Designing a nanobody against an Erwinia Ig-like domain

An asparagine flanked by leucine and isoleucine marks this site, a patch made mostly of loops that mix polar and greasy side chains. The target is an Ig-like domain-containing protein from an unclassified Erwinia, possibly just one domain of it. All structures and outcomes here are model predictions, untested by experiment.

Target sequence: QVDDLEVAADGLSITGTGEPGASITVRDADGNVISLPGTVVGEDGNFTVSLNIPQTNGETLSVTQTDEAGNPSDPATVDAGDTTPPAQVDDLEVAADGLSITG

Starting nanobody: QVQLVESGGGSVQAGGSLRLSCAASGVTDNIFSEGWFRQAPGKQREFVAAITVKKGKTYYADSVKGRFTITRDNAKNTMYLQMDSLKPEDTAVYYCNANVQYDNGEADVYWGQGTQVTVSS

Structure prediction before any mutation:
Amino acid sequence: QVDDLEVAADGLSITGTGEPGASITVRDADGNVISLPGTVVGEDGNFTVSLNIPQTNGETLSVTQTDEAGNPSDPATVDAGDTTPPAQVDDLEVAADGLSITG
Amino acid sequence: QVQLVESGGGSVQAGGSLRLSCAASGVTDNIFSEGWFRQAPGKQREFVAAITVKKGKTYYADSVKGRFTITRDNAKNTMYLQMDSLKPEDTAVYYCNANVQYDNGEADVYWGQGTQVTVSS
């Protein structure tokens, strides 16, 4: 199972740790795969997976790793930050810094 | 099963505008979202904008907010990127992609071949 999950402030990537060589998949709350394919946990146990769609509204995301034999892990969850300004007012928002604290 | 063809790239002076198109064909019923990414020489590919098919929700990289507008004509399966107030740092090859979600939980991402945008100062 992956660990140390953190969603970047821009919602475009997730960092974490897992089993070297495992493939990383990210799903949204509806079960849609939103990760770009091809992310593999590095030899140091770290990964950074890129997302097709920014997640900036506090969404709960599900991350699985699949080993080289094709065995998926139990999912781990992580919440995205809420950095998207509301659309109903002329609300000026400075893009949120990546004030992430990683393990 | 999905083919994506970009068009509309070219050269423009800083401050100018371009409109990119991405026409999707093939088995397009399962497209969940489409997006634009770009890659400048010597740099990693970066996210530019995305739109979801059902809800039409749009997303932008901070570097393009207020200058770029993504839209999609669902009847024509064609996505557009209106690029205004262009800067030399917008120079890159622009790729569209489509995120396809299947009923069985599988997914694929399809990419176009890219279109060059060059912004000169």

Numbering is sequential along each chain, rather than by an antibody scheme. Mutations are always in the binder, and each mutant is compared with the reference, the best design so far, initially the starting nanobody.

1. What comes of F to W at position 32, Y to R at 59 and G to I at 105? Prediction: computed binding goes down sharply. In the reference, F32 in CDR1 rests on target N32, Y59 in CDR2 covers target I53 and P54, and G105 in CDR3 grazes target R27 and V33. Arginine may suit that greasy pair poorly, but the mutant has no reliable placement to check.

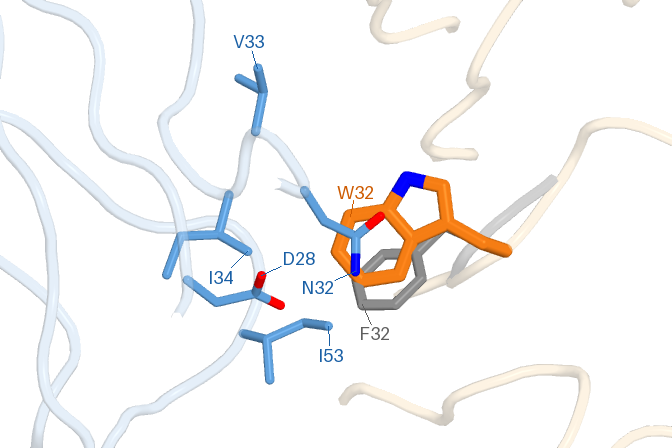
F to W at 32, overlaid on the reference pose near target N32, V33 and I53, with the old side chain gray, the new orange and target residues blue. The close-ups each come from a single predicted structure, whose polar contacts are dashed; the text goes by what most predictions agree on, which may be fewer bonds.

2. What about N to D at position 97 and G to R at 105, both in CDR3? Prediction: the pair is highly damaging. Binder N97 hydrogen-bonds to target N52, and aspartate cannot donate as the amide can. Arginine brings positive charge near target R27. Either could explain the uncertain docking.

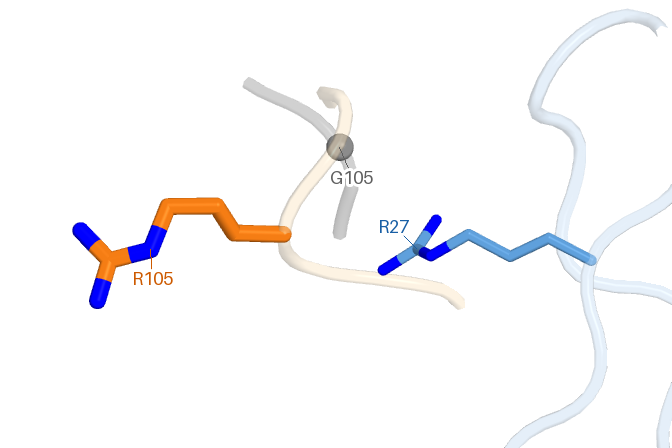
G to R at 105, with target R27.

3. How do F to T at position 32, Y to L at 59 and Q to Y at 101 fare? Prediction: they greatly impair binding, and no dependable pose emerges. Two aromatic rings leave the interface. So does the amide of Q101 in CDR3, which lies against target N32 and V33 and hydrogen-bonds to the V33 backbone.

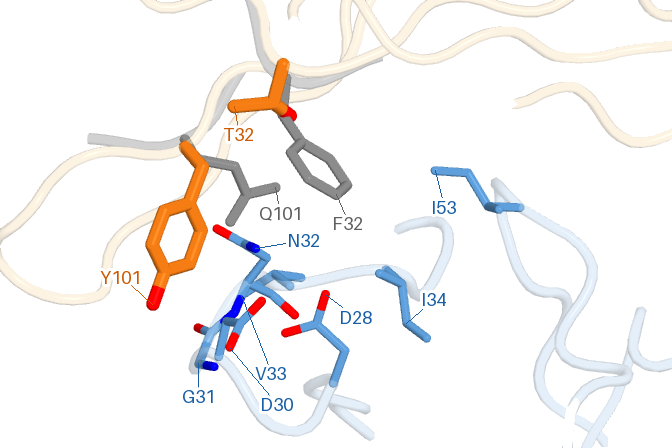
Q to Y at 101 and F to T at 32, overlaid on the reference pose near target N32 and V33.

4. What follows from K to R at position 57, Y to L at 59 and N to D at 97? Prediction: the mutant is far inferior by the score. K57 in CDR2 has no steady partner, so suspicion falls on the ring over target I53 and P54 or the amide at target N52. The complex is too uncertain to decide.

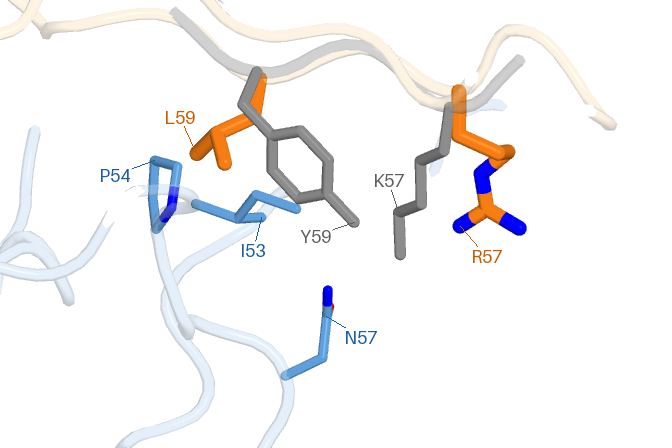
Y to L at 59 and K to R at 57, overlaid on the reference pose near target I53 and P54.

5. What happens with G to D at position 105 and V to A at 109? Prediction: computed binding drops steeply. Aspartate might have paired with target R27, but no trustworthy pose supports that. Alanine also offers less surface than V109, which in CDR3 leans on target P37.

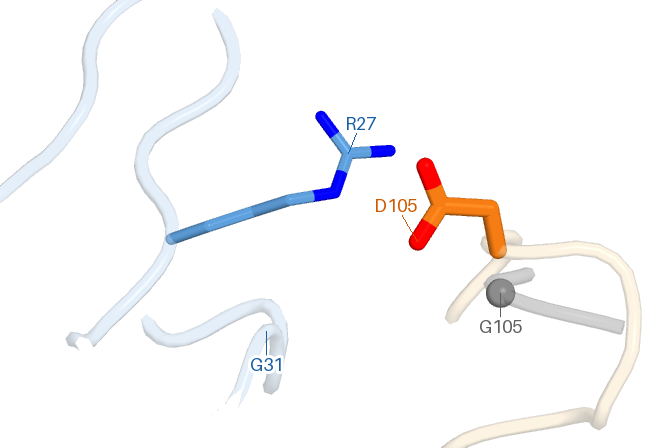
G to D at 105, overlaid on the reference pose near target R27 and G31.

6. How does the binder take Y to W at position 59, N to F at 99 and V to T at 109? Prediction: the set is severely damaging, with no settled pose. N99 in CDR3 touches target N52 and hydrogen-bonds to the target V33 backbone, a bond phenylalanine's side chain cannot make. The other mutations enlarge the ring over target I53 and put a hydroxyl near target P37.

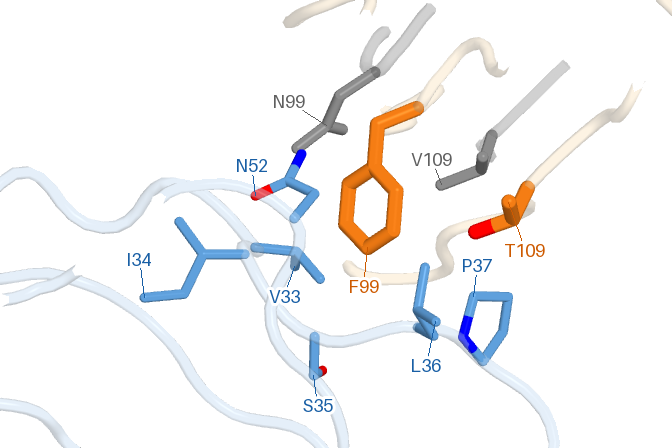
N to F at 99 and V to T at 109, with target V33, P37 and N52.

7. What do F to D at position 32 and K to R at 57 do? Prediction: they improve binding, and this mutant becomes the reference. Binder D32 still meets target N32 and adds a hydrogen bond to the V33 backbone, while R57 forms a salt bridge with target D30. The pose shifts: binder A50 reaches target I53, and binder Q101 hydrogen-bonds to target R27. Binder F37, F47 and Y59 lose target L36, L12 and P54, respectively. The polar gains seem to outweigh the lost packing, though neither mutation is tested alone.

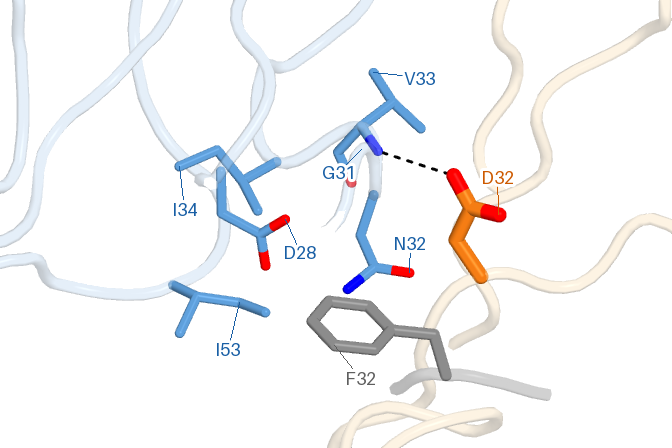
F to D at 32, with target N32, V33 and I53.

8. What results from D to L at position 32, T to Y at 52 and Y to D at 59? Prediction: computed binding falls a long way, and the placement is unclear. Leucine cannot keep the aspartate's hydrogen bond, tyrosine may crowd target N32 where T52 of CDR2 sits, and aspartate puts charge beside greasy target I53.

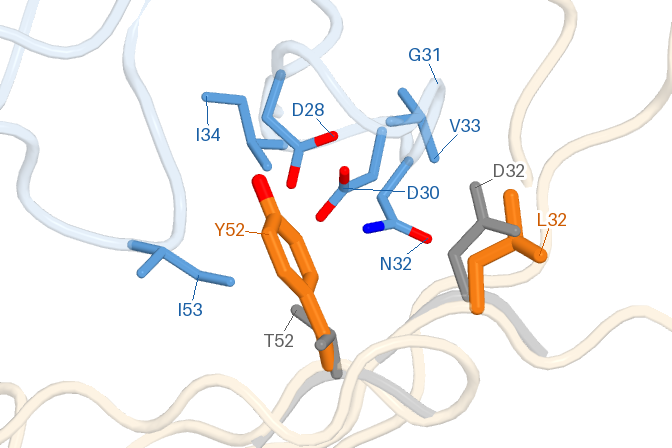
T to Y at 52 and D to L at 32, overlaid on the reference pose near target D30, N32 and V33.

9. What about A to Y at position 50, K to N at 55 and Q to N at 101? Prediction: the combination strongly impairs binding. In CDR2, a large ring replaces the methyl touching target I53, and a positive charge beside target D30 disappears. The shorter amide at 101 might miss target R27 and the G31 backbone. Without a credible pose, these remain guesses.

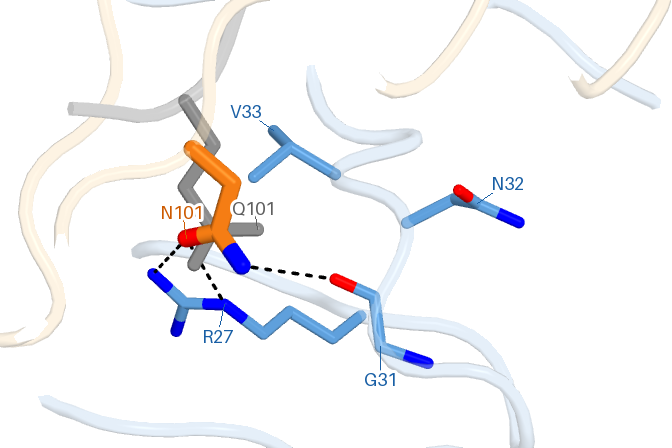
Q to N at 101, with target R27, G31 and V33.

10. How do D to Y at position 32 and A to E at 107 compare? Prediction: by the score, this mutant is much inferior. A107 in CDR3 nestles against target V33, an unpromising neighbour for a carboxylate, and tyrosine may disturb the hydrogen bond from position 32 to that valine's backbone. The docking stays unresolved.

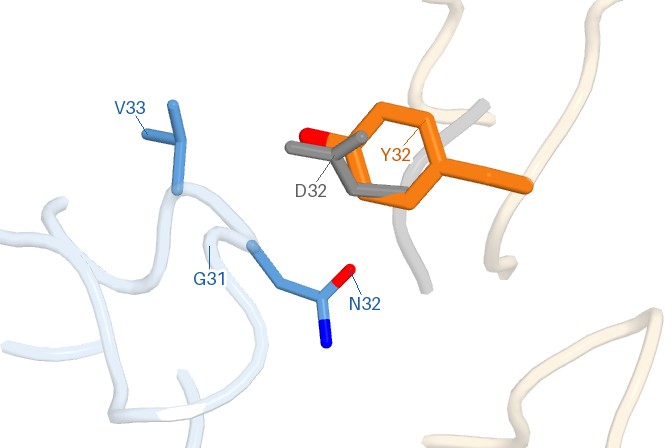
D to Y at 32, with target G31, N32 and V33.

11. What is the effect of A to G at position 50, R to T at 57 and V to I at 109? Prediction: it is very damaging, leaving no reliable pose. Glycine removes the methyl against target I53, and threonine cannot form the salt bridge with target D30. Isoleucine near target P37 looks milder, but its share is unknown.

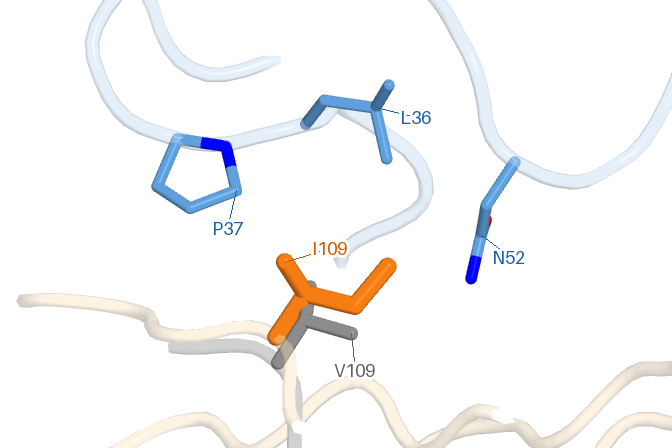
V to I at 109, with target L36, P37 and N52.

12. What if CDR3 takes N to Y at position 99, V to E at 100 and Q to F at 101? Prediction: computed binding goes down heavily. V100 has no steady contact, but its neighbours hydrogen-bond to target N52, R27 and the G31 backbone. Replacing both amides with rings plausibly explains why the binder finds no definite position.

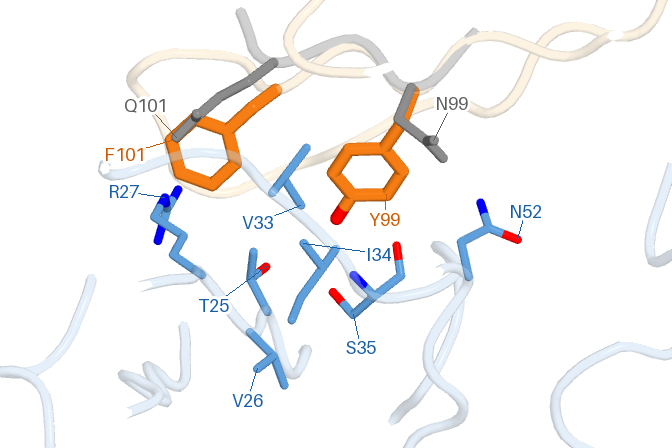
Q to F at 101 and N to Y at 99, overlaid on the reference pose near target R27, V33 and N52.

13. Where do D to L at position 32, N to Y at 97 and D to Q at 108 lead? Prediction: binding is greatly impaired, with the pose in doubt. Leucine again forfeits the bond to the target V33 backbone. N97 and D108 in CDR3 only brush target N52 and P37, so their contacts explain little.

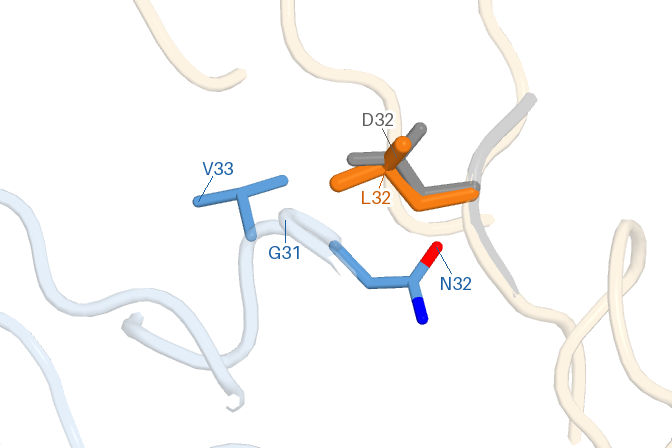
D to L at 32, overlaid on the reference pose near target N32 and V33.

14. What comes of S to W at position 33, K to E at 55 and A to R at 107? Prediction: the mutant scores as far inferior. S33 in CDR1 skims target V33 and I53, and A107 touches V33, so large replacements may not fit. Glutamate could also repel target D30. No convincing complex is available to separate these ideas.

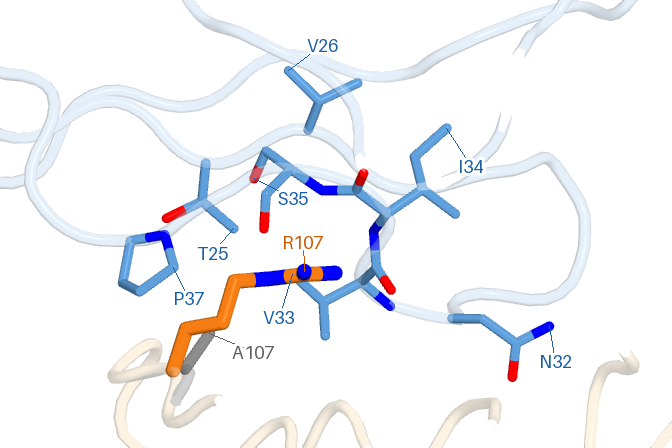
A to R at 107, overlaid on the reference pose near target V33, S35 and P37.

15. How do D to F at position 32, D to E at 108 and V to W at 109 fare? Prediction: they are advantageous, and all pass into the new reference. Where valine met only target P37, W109 spreads over S35, L36, P37, S50, L51 and N52 and hydrogen-bonds to the S35 backbone. The restored F32 trades the aspartate's hydrogen bond for contact with target I53, while E108 still just grazes target P37. As the pose shifts, binder S33 hydrogen-bonds to target N52, and binder F47 and Y59 regain L12 and P54. Contacts from binder A50 to I53, R57 to D30 and Q101 to R27 are lost. The broad indole ring is the likeliest contributor, though it is not isolated.

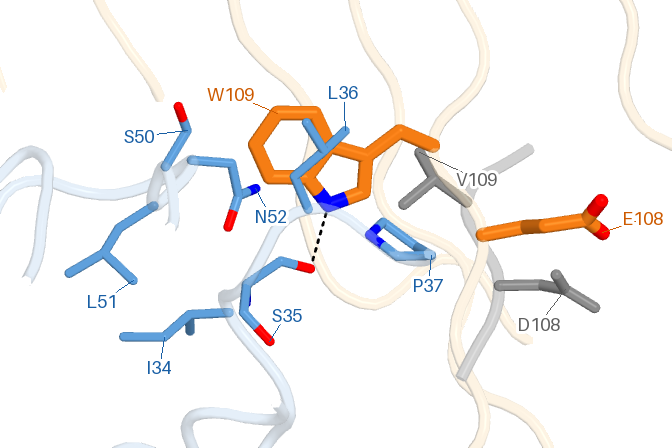
V to W at 109 and D to E at 108, with target S35, L36, P37 and N52.

16. What happens with Y to F at position 59, Q to N at 101 and E to D at 108? Prediction: computed binding goes up, making this the reference. Each residue keeps its partners: F59 covers target I53 and P54, N101 hydrogen-bonds to the target V33 backbone, and D108 brushes target P37. The binder's G105 backbone gains a hydrogen bond to target R27, perhaps because CDR3 settles differently. N101 also appears in mutant 9, so context evidently matters.

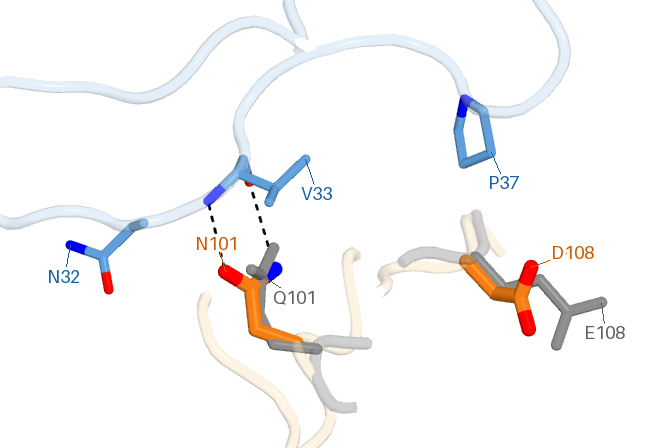
Q to N at 101 and E to D at 108, with target N32, V33 and P37.

17. What about F to L at position 32 and F to Y at 59? Prediction: the pair impairs binding, so the reference stands. Leucine touches target N32 but not I53, while tyrosine keeps the same partners as phenylalanine. The salt bridge from binder K55 to target D30 and the bond from G105 to target R27 both disappear. The smaller residue at 32 may loosen the fit, but the added hydroxyl could also matter.

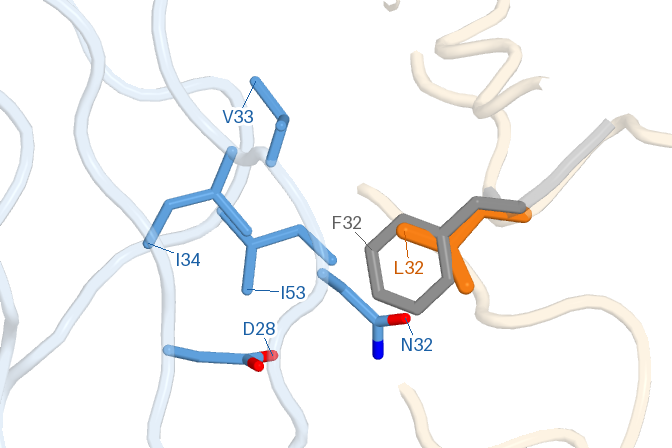
F to L at 32, with target N32, V33 and I53.

Mutant 16 is the best design overall, far superior to the start by the score and with a confidently modelled interface. It carries K to R at 57, Y to F at 59, Q to N at 101 and V to W at 109.

Final sequence: QVQLVESGGGSVQAGGSLRLSCAASGVTDNIFSEGWFRQAPGKQREFVAAITVKKGRTFYADSVKGRFTITRDNAKNTMYLQMDSLKPEDTAVYYCNANVNYDNGEADWYWGQGTQVTVSS

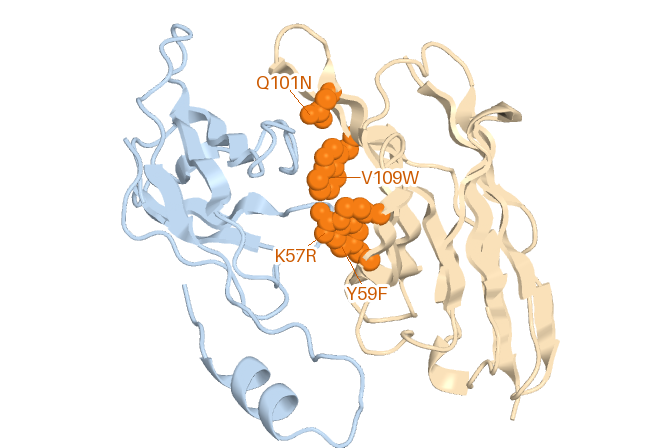
The final complex, with the target pale blue, the binder pale orange and side chains that differ from the start as orange spheres.

The predictions favor aromatic cover for the target's greasy loop residues: binder W109 across L36, P37 and their neighbours, F59 on I53 and P54, F47 on L12 and P54, and F32 on N32 and I53. Aspartate at 32 also serves, in a different pose. They favor small polar side chains for hydrogen bonding, with binder S33 and N99 at target N52, and N99 and N101 at the V33 backbone. Target D30 suits a positive partner, finally binder K55, while compact G105 and A107 fit beside target R27 and V33.

The predictions discourage rings at binder positions 99 and 101, non-aromatic residues at 59, bulk or charge at 105 and 107, and replacing the lysine at 55. Each of these is tried only alongside other mutations, so the warnings are provisional.